# Fitting a Helical Minibinder to a Nicotinamidase

A surface that mixes oily side chains with charged ones poses a chemical problem. Covering the oily parts can favor binding, but a polar group stripped of water needs a new partner. This site on a nicotinamidase from Neokomagataea has that mixture, spread over strands, loops and helices, and a 65-residue minibinder faces it with two helices.

Target sequence: MPSYSQAALLIIDVQNDFLPGGTLAVAGGDAIIAPINDLLKADWATIIATKDWHPVNHCSFKQHGGPWPTHCVAATHGAAFPDTLMTDKIHHIVHKGLDPKCDSYSAFFDNERIHSTGLKGLLSGLEIEELHICGLALDVCVKATIDDALENGFKVTLHSPASKGLTPDPTPLLESFSQQGVTIR

Starting binder: MSKKELIKELSKFFTREILRAEEFSEEMYESGDLSAEDANQLFIRMVSALTEAYSKMKEEIKKQR

In silico complex, binder last:
């Protein structure tokens, strides 16, 4: 298997509520799990998975004025990883979106840019230089994470077969990432 | 096993324990024993204890010759 001694694998929000049958399903999102499990076989410096982890009264929910259906409620099945994800290789889990008053798309910072998730500190402490990113949704949390990763000086590779978005046509977004220096695999 | 390898295995072990805490909290909610809010607070307390244990063990490993 390939070795990535200064690279981290970052798996974004692969959770039951974002998969077919969930409350905020990404169409075709379940197709990314097999490619992600293949990526998990490589020898990464670290493997980090993120989870939306919302209180019942979270501001992102439509009943509380937000844009989304109720999803990824903490301690519920909707917030869990799917059984098909090989979780035994994951080194760290980052829970995000815990504050009822602030959503957190990026794996790095909340949407108000007030609170860090601690991810940057973890990556710096492990001397990570390159991030390999995959997960859900390509045009929401994955995009926000890529934007922050580039802003914080990481070399970024996006694994497009292991990523899925709400958009039916990701081509303009992938082209934009490539123009910003992201390697598309 | 080197210190780096041991810390890597330790991080995987504690991550599995965090996932077990998630499962336990989910069970308490689905059984009706706790509200979702209370199950999440139980989860947060368990993760706090696990994180403290992980940090202490990591520091002890780093102190070894």

All structures and binding effects here are model predictions, and experiments might show something different. Each variant is compared with the parent sequence, the best design up to that point. Edited residues always belong to the binder, and target residues are identified as such.

## 1. Positions 19, 22, 26 and 39

Q: What does Leu19→Gln + Glu22→Trp + Glu26→Asn + Ala39→Phe do?

A: It brings a large predicted loss, with no reliable binding pose. In the parent sequence, Leu19 rests against target Phe81, Thr87 and Ile93, while Glu22 forms a salt bridge with target Lys51. Making the first polar and the second bulky and neutral plausibly spoils both matches, though the edits cannot be separated.

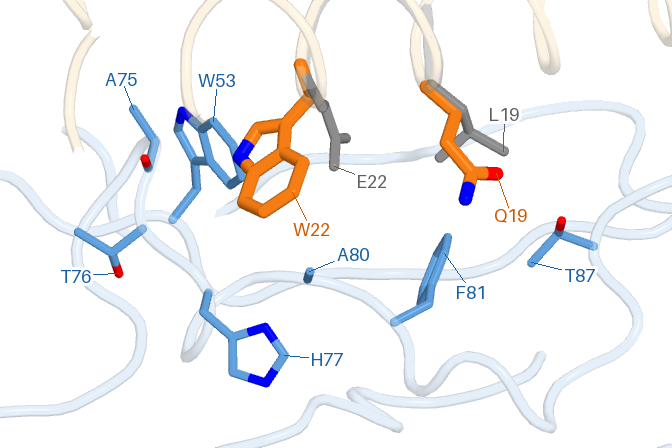
Glu22→Trp + Leu19→Gln near target Trp53, Phe81 and Thr87, with the variant laid onto the earlier pose (old side chains gray, new ones orange, target residues blue). Each close-up shows one of several predicted models, with close polar atoms joined by dashes; the text goes by what most predictions agree on, which may be fewer bonds.

## 2. Positions 15, 40, 55 and 59

Q: How does Thr15→Val + Asn40→Ala + Ser55→Asp + Glu59→Ala fare?

A: Predicted affinity falls sharply. Val15 keeps threonine's hydrophobic neighbors, target Ile90 and Ile93, but cannot repeat its hydrogen bond to the target His91 backbone. Ala40 gives up a hydrogen bond to target Trp53. Positions 55 and 59 make no lasting contact, so suspicion falls on the lost bonds.

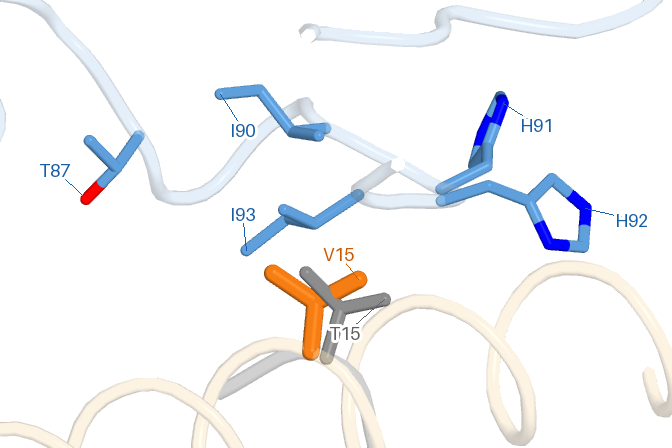
Thr15→Val beside target Ile90, His91, His92 and Ile93.

## 3. Positions 22 and 26

Q: What follows from Glu22→Lys + Glu26→Tyr?

A: The variant comes out far behind in the prediction, and its placement is uncertain. Lys22 puts a positive charge where glutamate paired with target Lys51, so repulsion is a likely contributor. Tyr26 also adds bulk beside target Thr76 and His77.

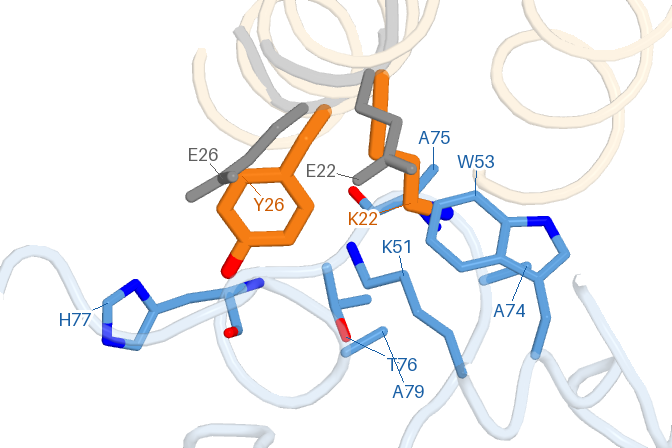
Glu22→Lys + Glu26→Tyr near target Lys51, Thr76 and His77, with the variant laid onto the earlier pose.

## 4. Positions 26 and 29

Q: What comes of Glu26→Ile + Tyr29→Phe?

A: A predicted gain makes this the new parent sequence. Glu26 lay against target Thr76 and His77; isoleucine sits against target Ala75 and Thr76, and Phe29 stays on that threonine. Shedding a charge and a hydroxyl may make this loop easier to cover. The gain comes even though Glu22 loses its hydrogen bond to target His95.

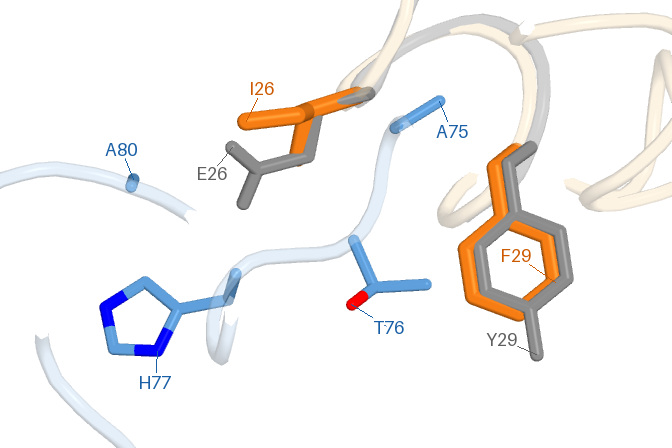
Glu26→Ile + Tyr29→Phe beside target Ala75, Thr76 and His77.

## 5. Positions 11, 12, 15 and 54

Q: How does Ser11→Thr + Lys12→Leu + Thr15→Pro + Tyr54→Gln compare?

A: The predicted loss is large. Position 15 loses touch with target Ile90, position 12 with target Lys89, and binder Lys8 no longer hydrogen-bonds to the target Trp44 backbone. Proline is a reasonable suspect, since it lacks the backbone NH that the middle of a helix needs.

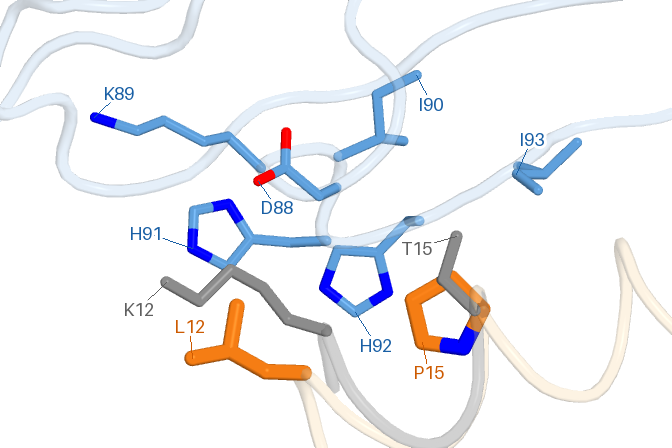
Thr15→Pro + Lys12→Leu near target Lys89, Ile90, His91 and Ile93.

## 6. Positions 11, 12, 15 and 45

Q: What about Ser11→Ala + Lys12→Leu + Thr15→Val + Arg45→Glu?

A: Predicted affinity holds about level, and the parent sequence stays. Ala11 and Leu12 keep their predecessors' contacts around target His91, while Val15 trades a hydrogen bond for contact along target Ile90 through Ile93. Valine is evidently tolerated, which points toward Asn40→Ala as the trouble in variant 2.

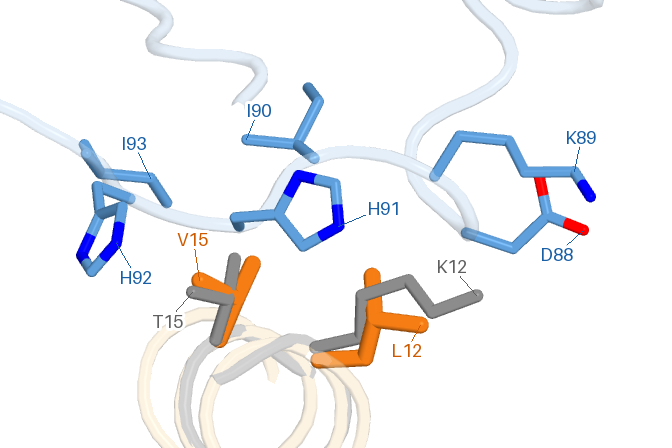
Thr15→Val + Lys12→Leu along target Lys89 through Ile93.

## 7. Positions 19 and 54

Q: What happens with Leu19→Phe + Tyr54→Trp?

A: Predicted affinity drops steeply, and no dependable pose emerges. The space leucine fills among target Phe81, Thr87 and Ile93 may not suit a rigid ring. Tyr54 only grazes target His92, but its larger replacement could also interfere.

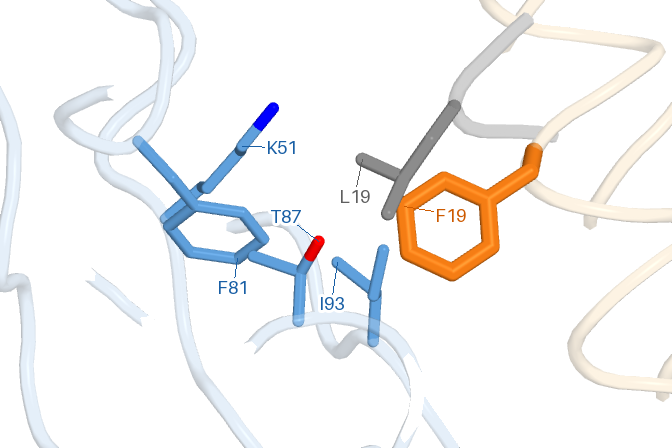
Leu19→Phe among target Lys51, Phe81, Thr87 and Ile93.

## 8. Positions 12, 40, 43 and 54

Q: Where does Lys12→Glu + Asn40→Tyr + Phe43→Trp + Tyr54→His land?

A: It lands far behind in the prediction, without a settled pose. Asn40 and Phe43 both meet target Trp53 in the parent sequence, and enlarging them together may crowd it.

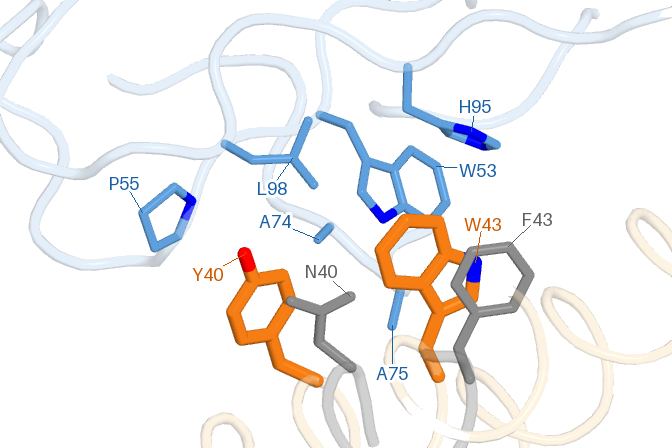
Asn40→Tyr + Phe43→Trp near target Trp53, Ala74 and His95.

## 9. Positions 8, 22, 25 and 36

Q: What is the effect of Lys8→Glu + Glu22→Asp + Ser25→Glu + Ala36→Arg?

A: A large predicted loss follows, and the binder cannot be placed reliably. Glu8 swaps a salt bridge with target Asp43 for possible repulsion, and Asp22 has less reach toward target Lys51. The other edits put long, charged side chains where small ones skimmed target Ala75.

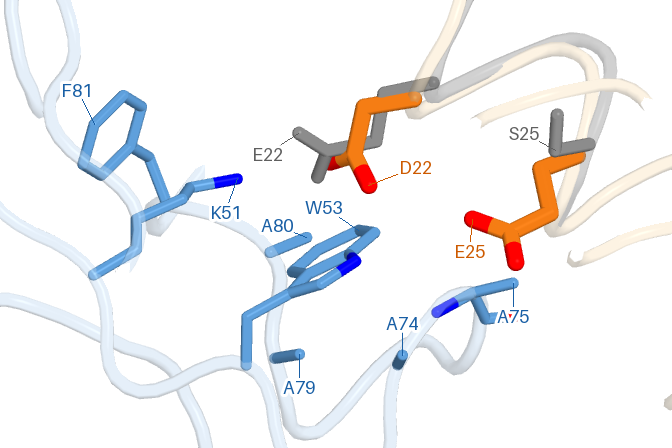
Glu22→Asp + Ser25→Glu near target Lys51, Trp53 and Ala75, with the variant laid onto the earlier pose.

## 10. Positions 8, 25, 39 and 43

Q: How does Lys8→Tyr + Ser25→Ile + Ala39→Pro + Phe43→Ala perform?

A: Predicted affinity falls a long way. Tyr8 keeps target His91 but loses the bonds to target Asp43 and Trp44, and Ala43 no longer reaches target His95. Pro39 may also strain the second helix. The binder shifts, and new contacts with target Gly125 through Glu127 apparently fail to compensate.

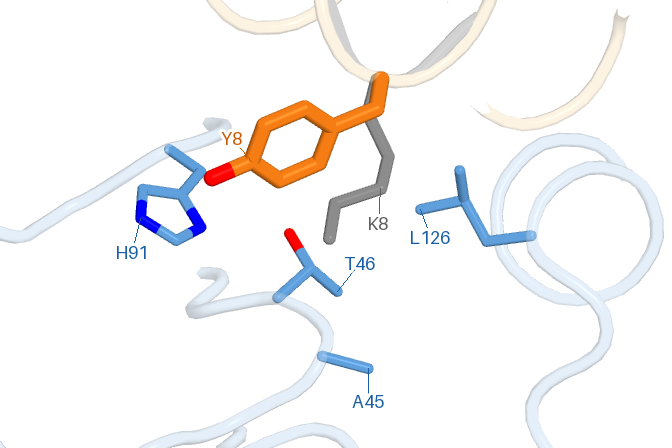
Lys8→Tyr near target His91 and Leu126, with the old binder laid onto the new pose.

## 11. Positions 26 and 29

Q: What does Ile26→Val + Phe29→Tyr change?

A: The pair comes out well behind in the prediction, by a wide margin. Both positions keep their partners on target Ala75 and Thr76, and Glu22 even regains its hydrogen bond to target His95. The contacts do not explain this result.

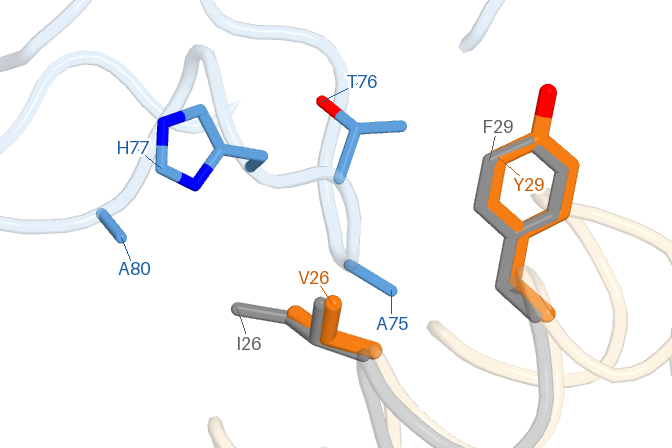
Ile26→Val + Phe29→Tyr beside target Ala75, Thr76 and His77.

## 12. Positions 12, 36, 40 and 54

Q: How does Lys12→Gln + Ala36→Gly + Asn40→Leu + Tyr54→Phe turn out?

A: There is a heavy predicted loss and no trustworthy pose. Leucine is close to asparagine in size but cannot hydrogen-bond to target Trp53, and Gly36 may loosen the helix nearby.

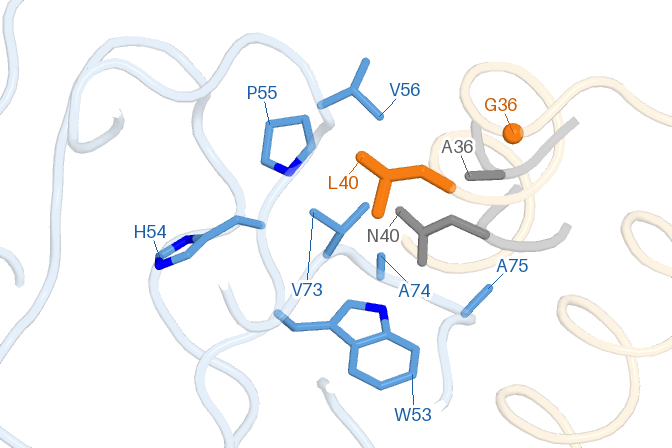
Asn40→Leu + Ala36→Gly near target Trp53, Val56, Ala74 and Ala75.

## 13. Positions 8, 11, 29 and 43

Q: What results from Lys8→Leu + Ser11→Lys + Phe29→Leu + Phe43→Leu?

A: Predicted affinity plunges, and the binder adopts a different pose. Leu8 has no lasting partner, Leu29 moves from target Thr76 to Leu98, and Leu43 keeps target His95 but leaves Trp53. Removing a salt bridge and aromatic surface together may leave too little to fix the original orientation.

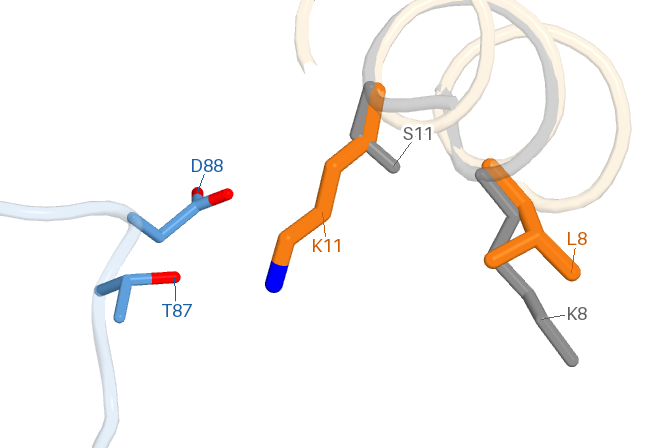
Lys8→Leu + Ser11→Lys with target Thr87 and Asp88, the old binder laid onto the new pose.

## 14. Positions 15, 23, 36 and 63

Q: Where does Thr15→Val + Glu23→Lys + Ala36→Val + Lys63→Ala stand?

A: It comes out ahead in the prediction and becomes the parent sequence. Val15 again lies along target Ile90 through Ile93, and Val36 presses against target Ala75, which alanine only brushed. Positions 23 and 63 hold no steady contact. Since Val15 also appeared in a level variant, the snugger Val36 is a plausible contributor, though no edit is isolated.

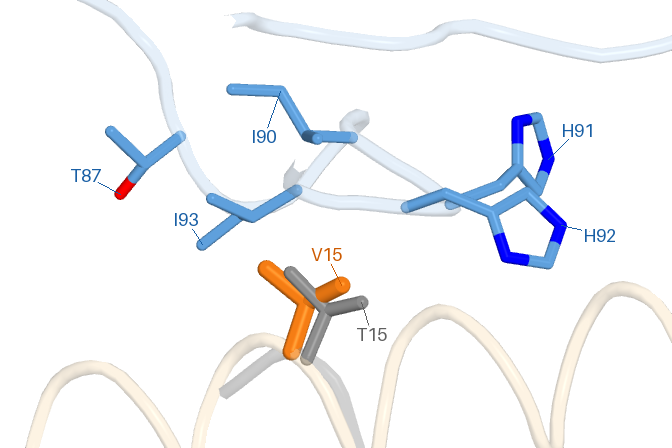
Thr15→Val against target Ile90, His91, His92 and Ile93.

## 15. Positions 40 and 43

Q: What does Asn40→Lys + Phe43→Asp bring?

A: The outcome is a large predicted loss. Both positions lose target Trp53, and binder Val36 and Glu37 come away from target Ala75 and Val56. Charged side chains seem poor substitutes for an amide and a ring beside this tryptophan.

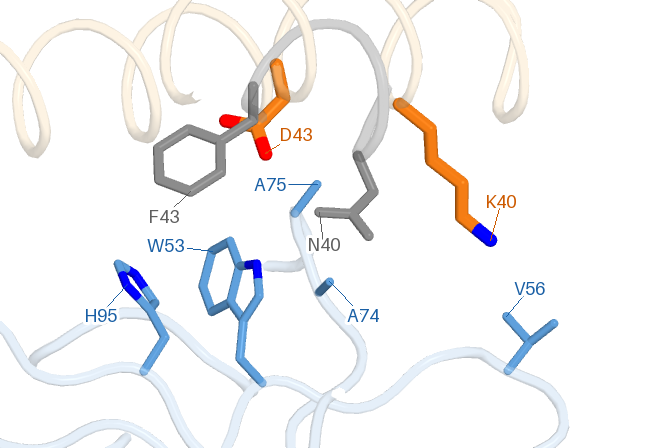
Asn40→Lys + Phe43→Asp near target Trp53, Ala74, Ala75 and His95.

## 16. Positions 11, 12, 20 and 25

Q: How does Ser11→Ala + Lys12→Leu + Arg20→Lys + Ser25→Ala measure up?

A: The prediction is essentially unchanged, so the parent sequence remains. Ala11 still meets target His91, and Leu12 covers target Lys89 and His91 as lysine did, suggesting that its carbon chain matters more than its charge. Positions 20 and 25 stay peripheral.

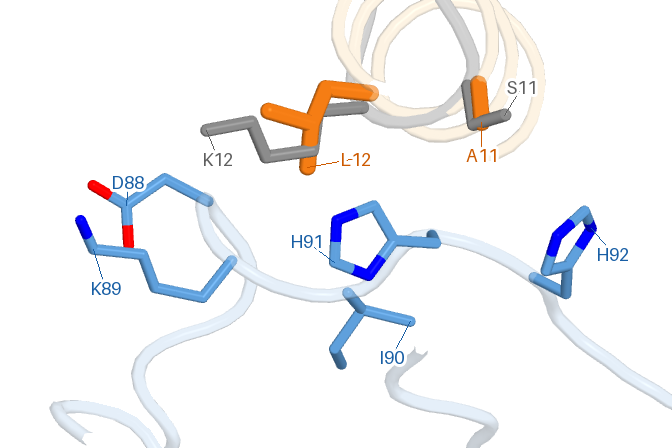
Lys12→Leu + Ser11→Ala beside target Lys89 and His91.

## 17. Positions 15, 22, 40 and 54

Q: What comes of Val15→Ala + Glu22→Asp + Asn40→Gln + Tyr54→Trp?

A: Predicted affinity falls markedly. Ala15 loses target Ile90, and Asp22 keeps the salt bridge to target Lys51 but leaves Trp53. The longer Gln40 bonds to the backbone of target His54, Val56 and Ala74 in place of Trp53. The pose shifts and Lys8 loses its partners, so the new hydrogen bonds may come at the cost of the overall fit.

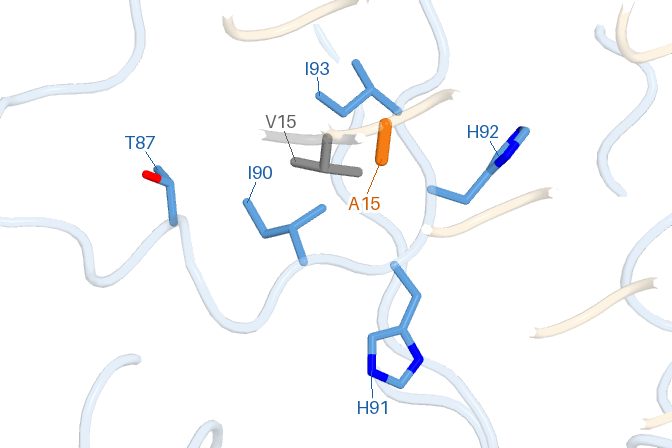
Val15→Ala near target Ile90, His91, His92 and Ile93.

## 18. Positions 26, 40, 43 and 54

Q: How does Ile26→Phe + Asn40→Gly + Phe43→Leu + Tyr54→Phe fare?

A: The variant comes out behind in the prediction. Phe26 keeps the parent sequence's contacts with target Ala75 through His77, but Gly40 loses the hydrogen bond to target Trp53 and Leu43 leaves target His95. Binder Ile44 and Val47 now meet that tryptophan, which may soften the loss.

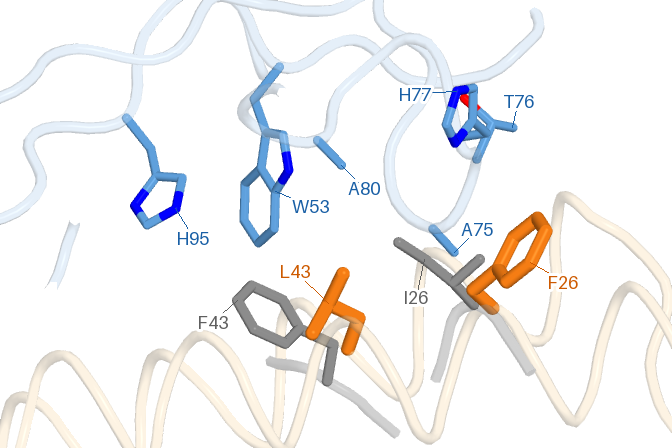
Ile26→Phe + Phe43→Leu near target Trp53, Thr76, His77 and His95.

## What this target wants from a binder

The best design is variant 14, carrying Thr15→Val + Glu23→Lys + Glu26→Ile + Tyr29→Phe + Ala36→Val + Lys63→Ala. It shows a large predicted gain over the start, with a confidently modelled interface.

Final binder: MSKKELIKELSKFFVREILRAEKFSIEMFESGDLSVEDANQLFIRMVSALTEAYSKMKEEIKAQR

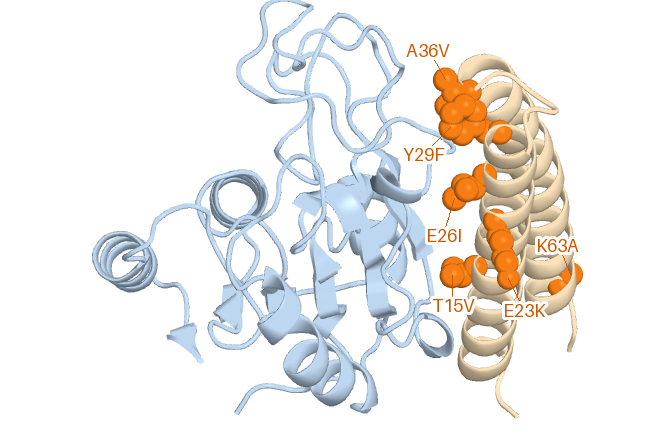
The final complex, with the target pale blue, the binder pale orange and side chains that differ from the start as orange spheres.

Because edits came in groups, the preference at any one position is an inference. The predictions favor keeping three polar anchors: Lys8 for target Asp43 and the Trp44 backbone, Glu22 for target Lys51, and Asn40 for target Trp53.

Around these, they favor hydrophobic side chains of fitting size. Val15 and Leu19 cover the patch around target Ile93, Phe43 meets target Trp53 and His95, and Ile26, Phe29 and Val36 cover the target's Ala75 to His77 stretch. Positions 11 and 12 are more forgiving, accepting alanine and leucine.

The predictions argue against reversing the anchors' charges, putting proline inside either helix, and crowding or charging the positions beside target Trp53. Even modest changes in size deserve caution at positions 19, 22, 26 and 40.